# Designing a minibinder for Cys-tRNA(Pro)/Cys-tRNA(Cys) deacylase

The target is a Cys-tRNA(Pro)/Cys-tRNA(Cys) deacylase from Chloroflexota.

Target sequence: MKITKTLAMRVLEGHGIPYEPVSYEVKEHLSAAEVAAVLGFPAEQTFKTLVVLPDRPAARPILALVPGDSQLDLKKLAAAAGEKKVQMAPQRDAERLTGLQKGGISPLALLDRGWPVVIDETVLLFDRIEISAGKVGAGVLVPVEPLLGLLRATAADIVGA

Starting binder sequence: MREEELFRFLLLVFGFLRRKKRRGASEEELRRYIRIAANSVGVDFEEALELFMFLLGVDDEEEIRRRIREAARRLLSQ

All structures and binding effects described here are computed, not measured.

1. What does V41M do in the binder's second helix? Computed binding goes down. Val41 rests against the target's Asp127, whereas the longer, more flexible methionine finds no stable partner. The binder's Arg19 also loses its salt bridge to the target's Glu121. The starting design remains the template, the best design so far and the basis for the next mutant.

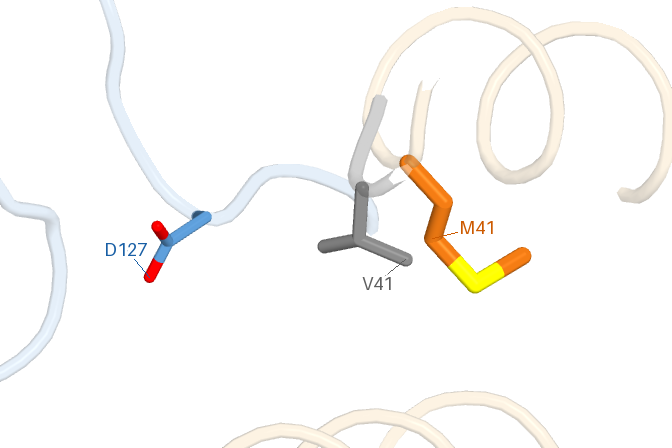
V41M beside Asp127, with the old side chain gray, the new one orange and target residues blue. Each close-up shows one of several predicted models, with close polar atoms joined by dashes; the text follows the consensus of the predictions, so the two can differ.

2. Can Y33I replace an aromatic ring in the same helix? This mutant is a much poorer predicted binder. Tyr33 lies against the target's Leu125, and with isoleucine no reliable binding arrangement emerges. The shorter, branched side chain may be unable to cover that leucine.

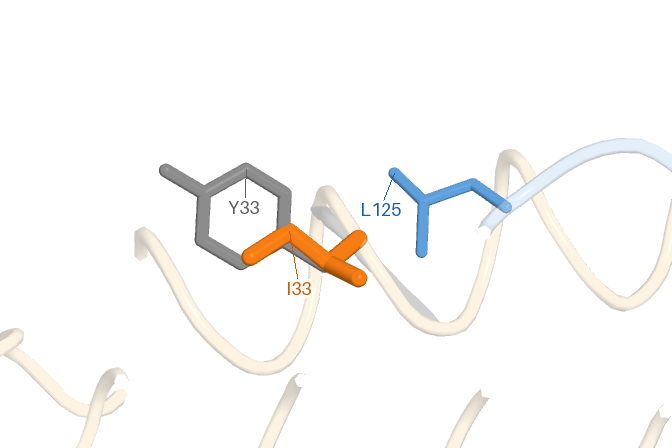
Y33I overlaid on the template's pose, with the target's Leu125.

3. How do M1Q and R19W fare together? They are predicted to destabilize the complex greatly. Gln1 gives up the contact that Met1 makes with the target's Asp127, and Trp19 only grazes Glu121, which Arg19 holds in a salt bridge. The binder's Arg23 loses its own bridge to Glu121, and Phe16 leaves the target's Thr122. Weaker charge pairing is a plausible cause, but either substitution could contribute.

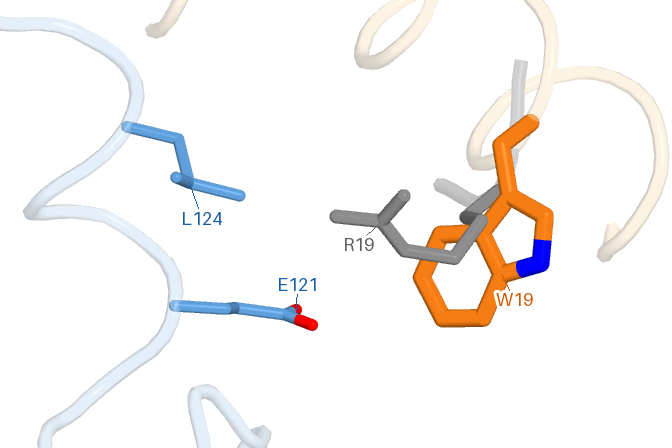
R19W with the target's Glu121 and Leu124.

4. What happens with F16W in the first helix? Computed binding drops sharply. Phe16 nestles against the target's Glu121, Thr122 and Leu125, while the tryptophan mutant cannot be placed with confidence. Its double ring is probably too bulky for this spot.

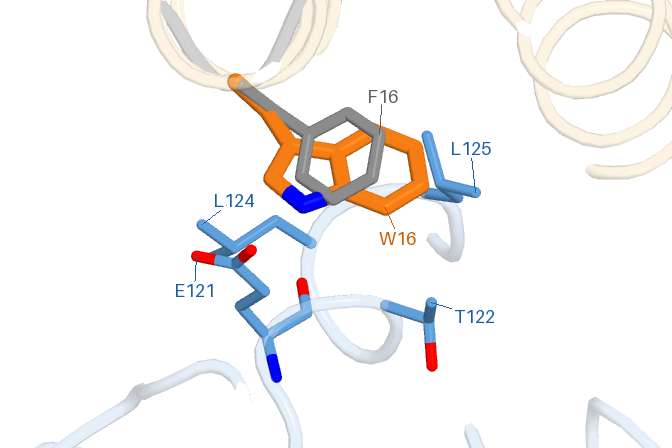
F16W overlaid on the template's pose, near the target's Glu121, Thr122, Leu124 and Leu125.

5. Is there room for A37L and V41Y in the second helix? The pair is computed to be highly unfavorable. In the template, Ala37 just brushes the target's Leu125 and Val41 meets Asp127. Enlarging both leaves no dependable model of the complex, which suggests crowding at one or both positions.

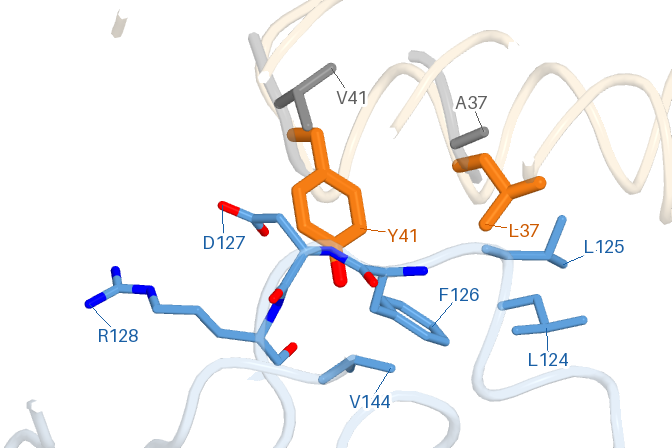
A37L and V41Y overlaid on the template's pose, near target residues including Leu125, Phe126 and Asp127.

6. What about R8L with A37Y? These substitutions are predicted to be very damaging. Leucine cannot form Arg8's salt bridge to the target's Glu145, and tyrosine adds a large ring where Ala37 skims Leu125. The mutant has no convincing bound position, so its contacts cannot separate the two effects.

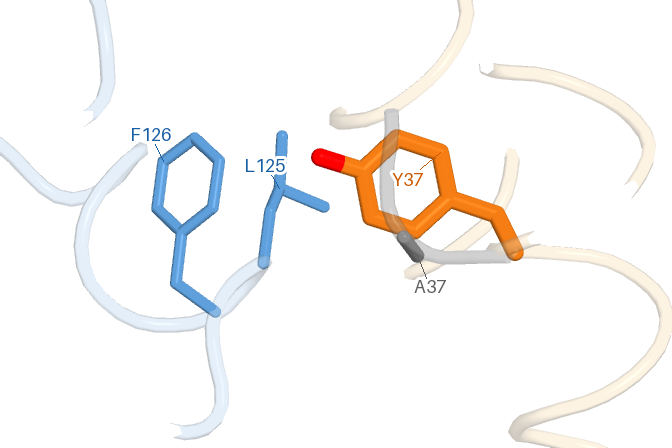
A37Y with the target's Leu125 and Phe126.

7. How does the complex respond to R8N and S40H? Computed binding falls steeply. Asn8 loses the bridge to the target's Glu145. His40 keeps serine's contact with Phe126 and its hydrogen bond to the Asp127 backbone, and also presses against Asp127. Elsewhere, the binder's Met1 loses the target's Asp127, Phe9 loses Phe126, and Tyr33 loses Leu125. The larger histidine may lever the surfaces apart, though the missing charge could also matter.

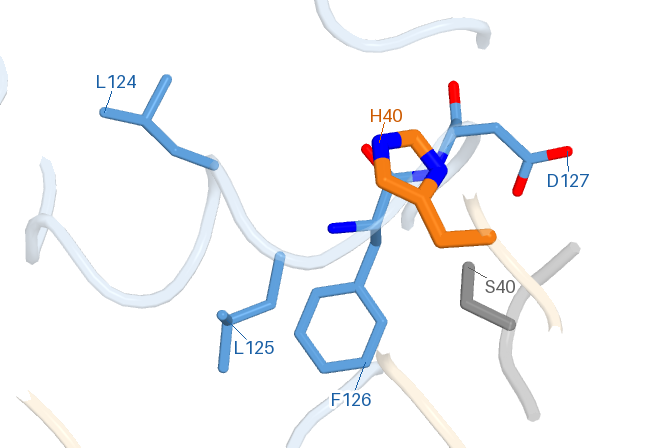
S40H beside target residues Leu124 through Asp127.

8. What does M1Y do at the binder's N-terminus? It makes a poorer predicted binder. Tyrosine keeps methionine's contact with the target's Asp127 and adds a hydrogen bond to it, while the binder's Phe16 gains the target's Leu124. These extra contacts do not explain the decline.

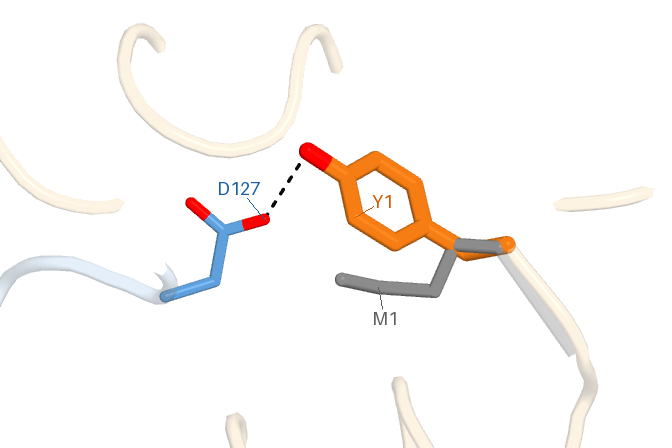
M1Y with the target's Asp127.

9. Do N39D and R65E, in the second and fourth helices, make a difference? Together they are predicted to be advantageous. Neither position touches the target consistently, before or after, so contacts offer no explanation. Both make the arginine-rich binder less positive, which might affect its fold or its long-range electrostatics. This mutant becomes the template.

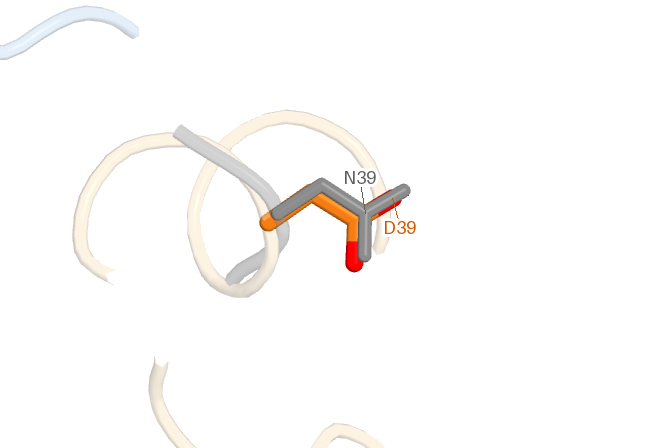
N39D, with no target residue close enough to draw.

10. What follows from combining R8L and F16I? The pair is predicted to be tolerated, with binding about unchanged. Leu8 gives up the bridge to the target's Glu145, but Ile16 retains phenylalanine's contacts with Glu121, Thr122 and Leu125. The binder's Leu12 and Tyr33 pick up the target's Leu124 and Glu44, respectively. Against that, the Met1–Asp127 and Phe9–Phe126 contacts and Lys20's bridge to Glu121 disappear, and the binder's Arg23 nears the like-charged target Lys76. Arg8 thus seems dispensable here, casting suspicion on A37Y in mutant 6. The template stays.

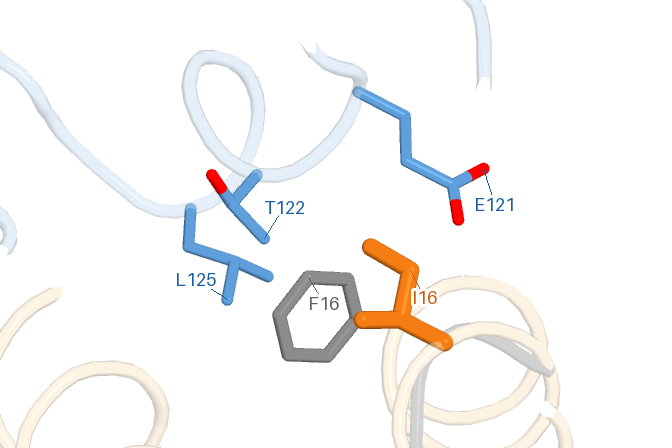
F16I with the template overlaid on the mutant's pose, near the target's Glu121, Thr122 and Leu125.

11. And F16L on its own? It is computed to be strongly unfavorable. Leu16 holds the target's Glu121 and Leu125 but misses Thr122. Met1, Phe9 and Lys20 lose the same binder contacts as in mutant 10, while Leu12 gains the target's Leu124 and Arg23 bridges to Asp157. Since phenylalanine and isoleucine both reach Thr122, shape may count for more than hydrophobicity alone, although the isoleucine was accompanied by R8L.

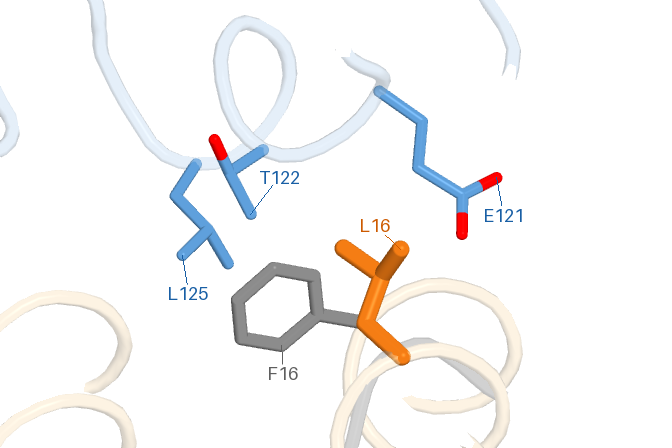
F16L with the template overlaid on the mutant's pose, near the target's Glu121, Thr122 and Leu125.

12. What does L12R bring to the first helix? Computed binding goes up sharply. Leu12 has no lasting target contact, whereas arginine lies along the target's Leu124 and hydrogen bonds to the backbone of Leu124 and Phe126. Its long side chain and guanidinium tip suit carbonyl oxygens exposed where a helix ends. The binder's Phe9, Val13 and Phe16 also gain the target's Asp127, Leu125 and Leu124, respectively, suggesting a snugger fit, although Arg19's bridge to Glu121 is lost. This is the new template.

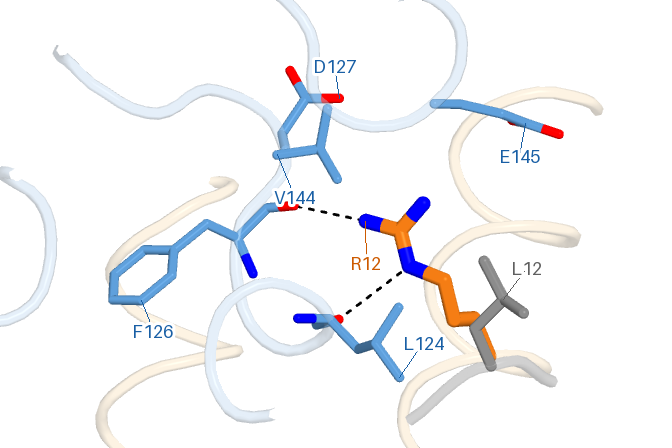
L12R with the target's Leu124, Phe126, Asp127, Val144 and Glu145.

13. How do F9S and R12M compare with that template? They give a far poorer predicted binder. Phe9 spans the target's Leu125, Phe126 and Asp127, while serine hardly reaches Asp127. Met12 touches Leu124 and Glu145 but cannot supply arginine's hydrogen bonds. Both losses probably matter, in unknown proportions.

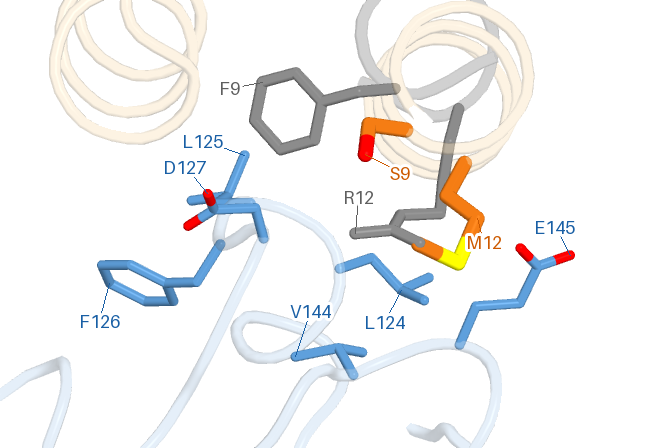
F9S and R12M with target residues Leu124 through Asp127, Val144 and Glu145.

14. What is the effect of one extra hydroxyl, through F9Y? It is predicted to destabilize the complex. Tyrosine keeps all three of phenylalanine's target contacts and adds a hydrogen bond to the Leu125 backbone. The contacts do not account for the result, though burying a hydroxyl may cost more than the bond returns.

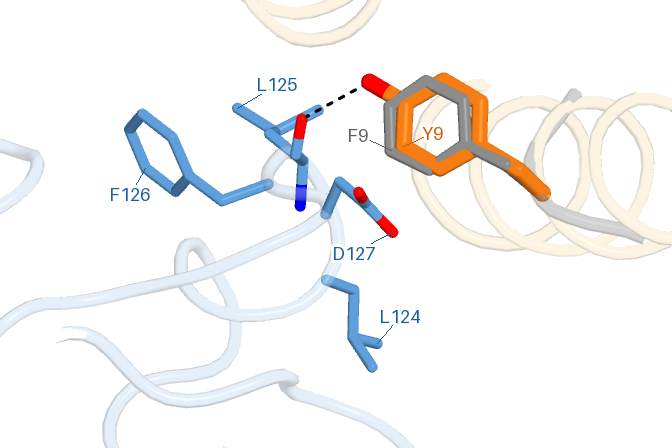
F9Y beside target residues Leu124 through Asp127.

15. What if F9Y comes with F16H? Computed binding goes down a long way. In the template, Phe9 and Phe16 together cover the target's Glu121, Thr122 and Leu124 through Asp127, but this mutant has no trustworthy docked arrangement. The drop exceeds that of F9Y alone, suggesting that polar histidine is a poor match beside the target's leucines.

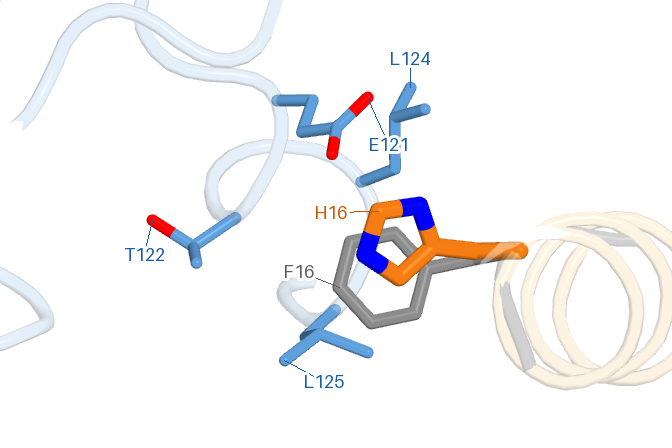
F16H overlaid on the template's pose, near the target's Glu121, Thr122, Leu124 and Leu125.

16. Can the second helix take S40D and V41G? The combination is predicted to be severely damaging. Asp40 preserves serine's contact with the target's Phe126 and its hydrogen bond to the Asp127 backbone, but Gly41 loses valine's contact with Asp127. The binder's Arg12 gains the target's Val144. Placing a negative charge beside Asp127 may be costly, as may putting flexible glycine in a helix.

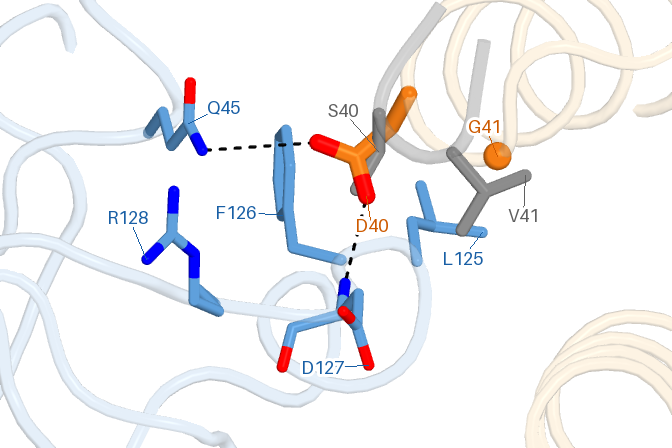
S40D and V41G with the target's Gln45 and Leu125 through Arg128.

The best design is mutant 12, which carries L12R, N39D and R65E and is a far better predicted binder than the starting design.

Final binder sequence: MREEELFRFLLRVFGFLRRKKRRGASEEELRRYIRIAADSVGVDFEEALELFMFLLGVDDEEEIERRIREAARRLLSQ

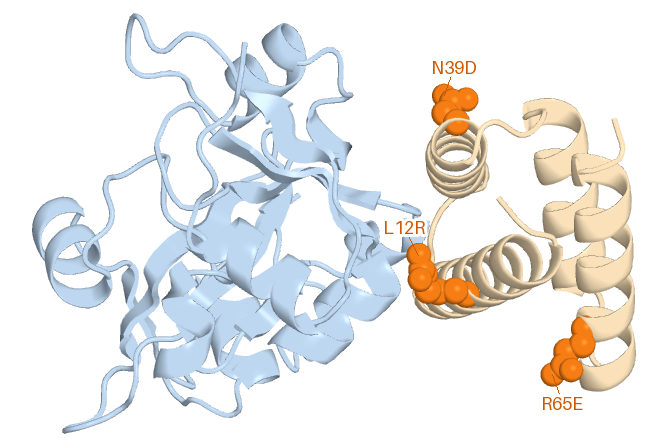
The final complex, with the target pale blue, the binder pale orange and the substituted side chains as orange spheres.

## What this target wants from a binder

The predictions favor hydrophobic cover over the target's Leu124, Leu125 and Phe126, supplied by the binder's Phe9, Val13, Phe16, Tyr33 and Ile36. Phenylalanine is preferred to tyrosine at position 9, and tyrosine to isoleucine at 33. Position 16 is selective: phenylalanine works and isoleucine is tolerated alongside R8L, but leucine, tryptophan and probably histidine are best avoided.

The clearest predicted gain comes from arginine at binder position 12, which hydrogen bonds to the target's backbone. At the edges, the binder's Lys20 and Arg23 pair with the target's Glu121, and Arg8 pairs with Glu145, though that last bridge appears negotiable.

Near the target's Leu125 through Asp127, the models favor keeping the binder's Met1 and its compact Ala37, Ser40 and Val41. Every mutant that alters these fares worse, although most carry a second substitution. Away from the contact surface, Asp39 and Glu65 are favored as a pair. Extra contacts alone are an unreliable guide, since tyrosine at position 1 or 9 adds a hydrogen bond and still lowers computed binding.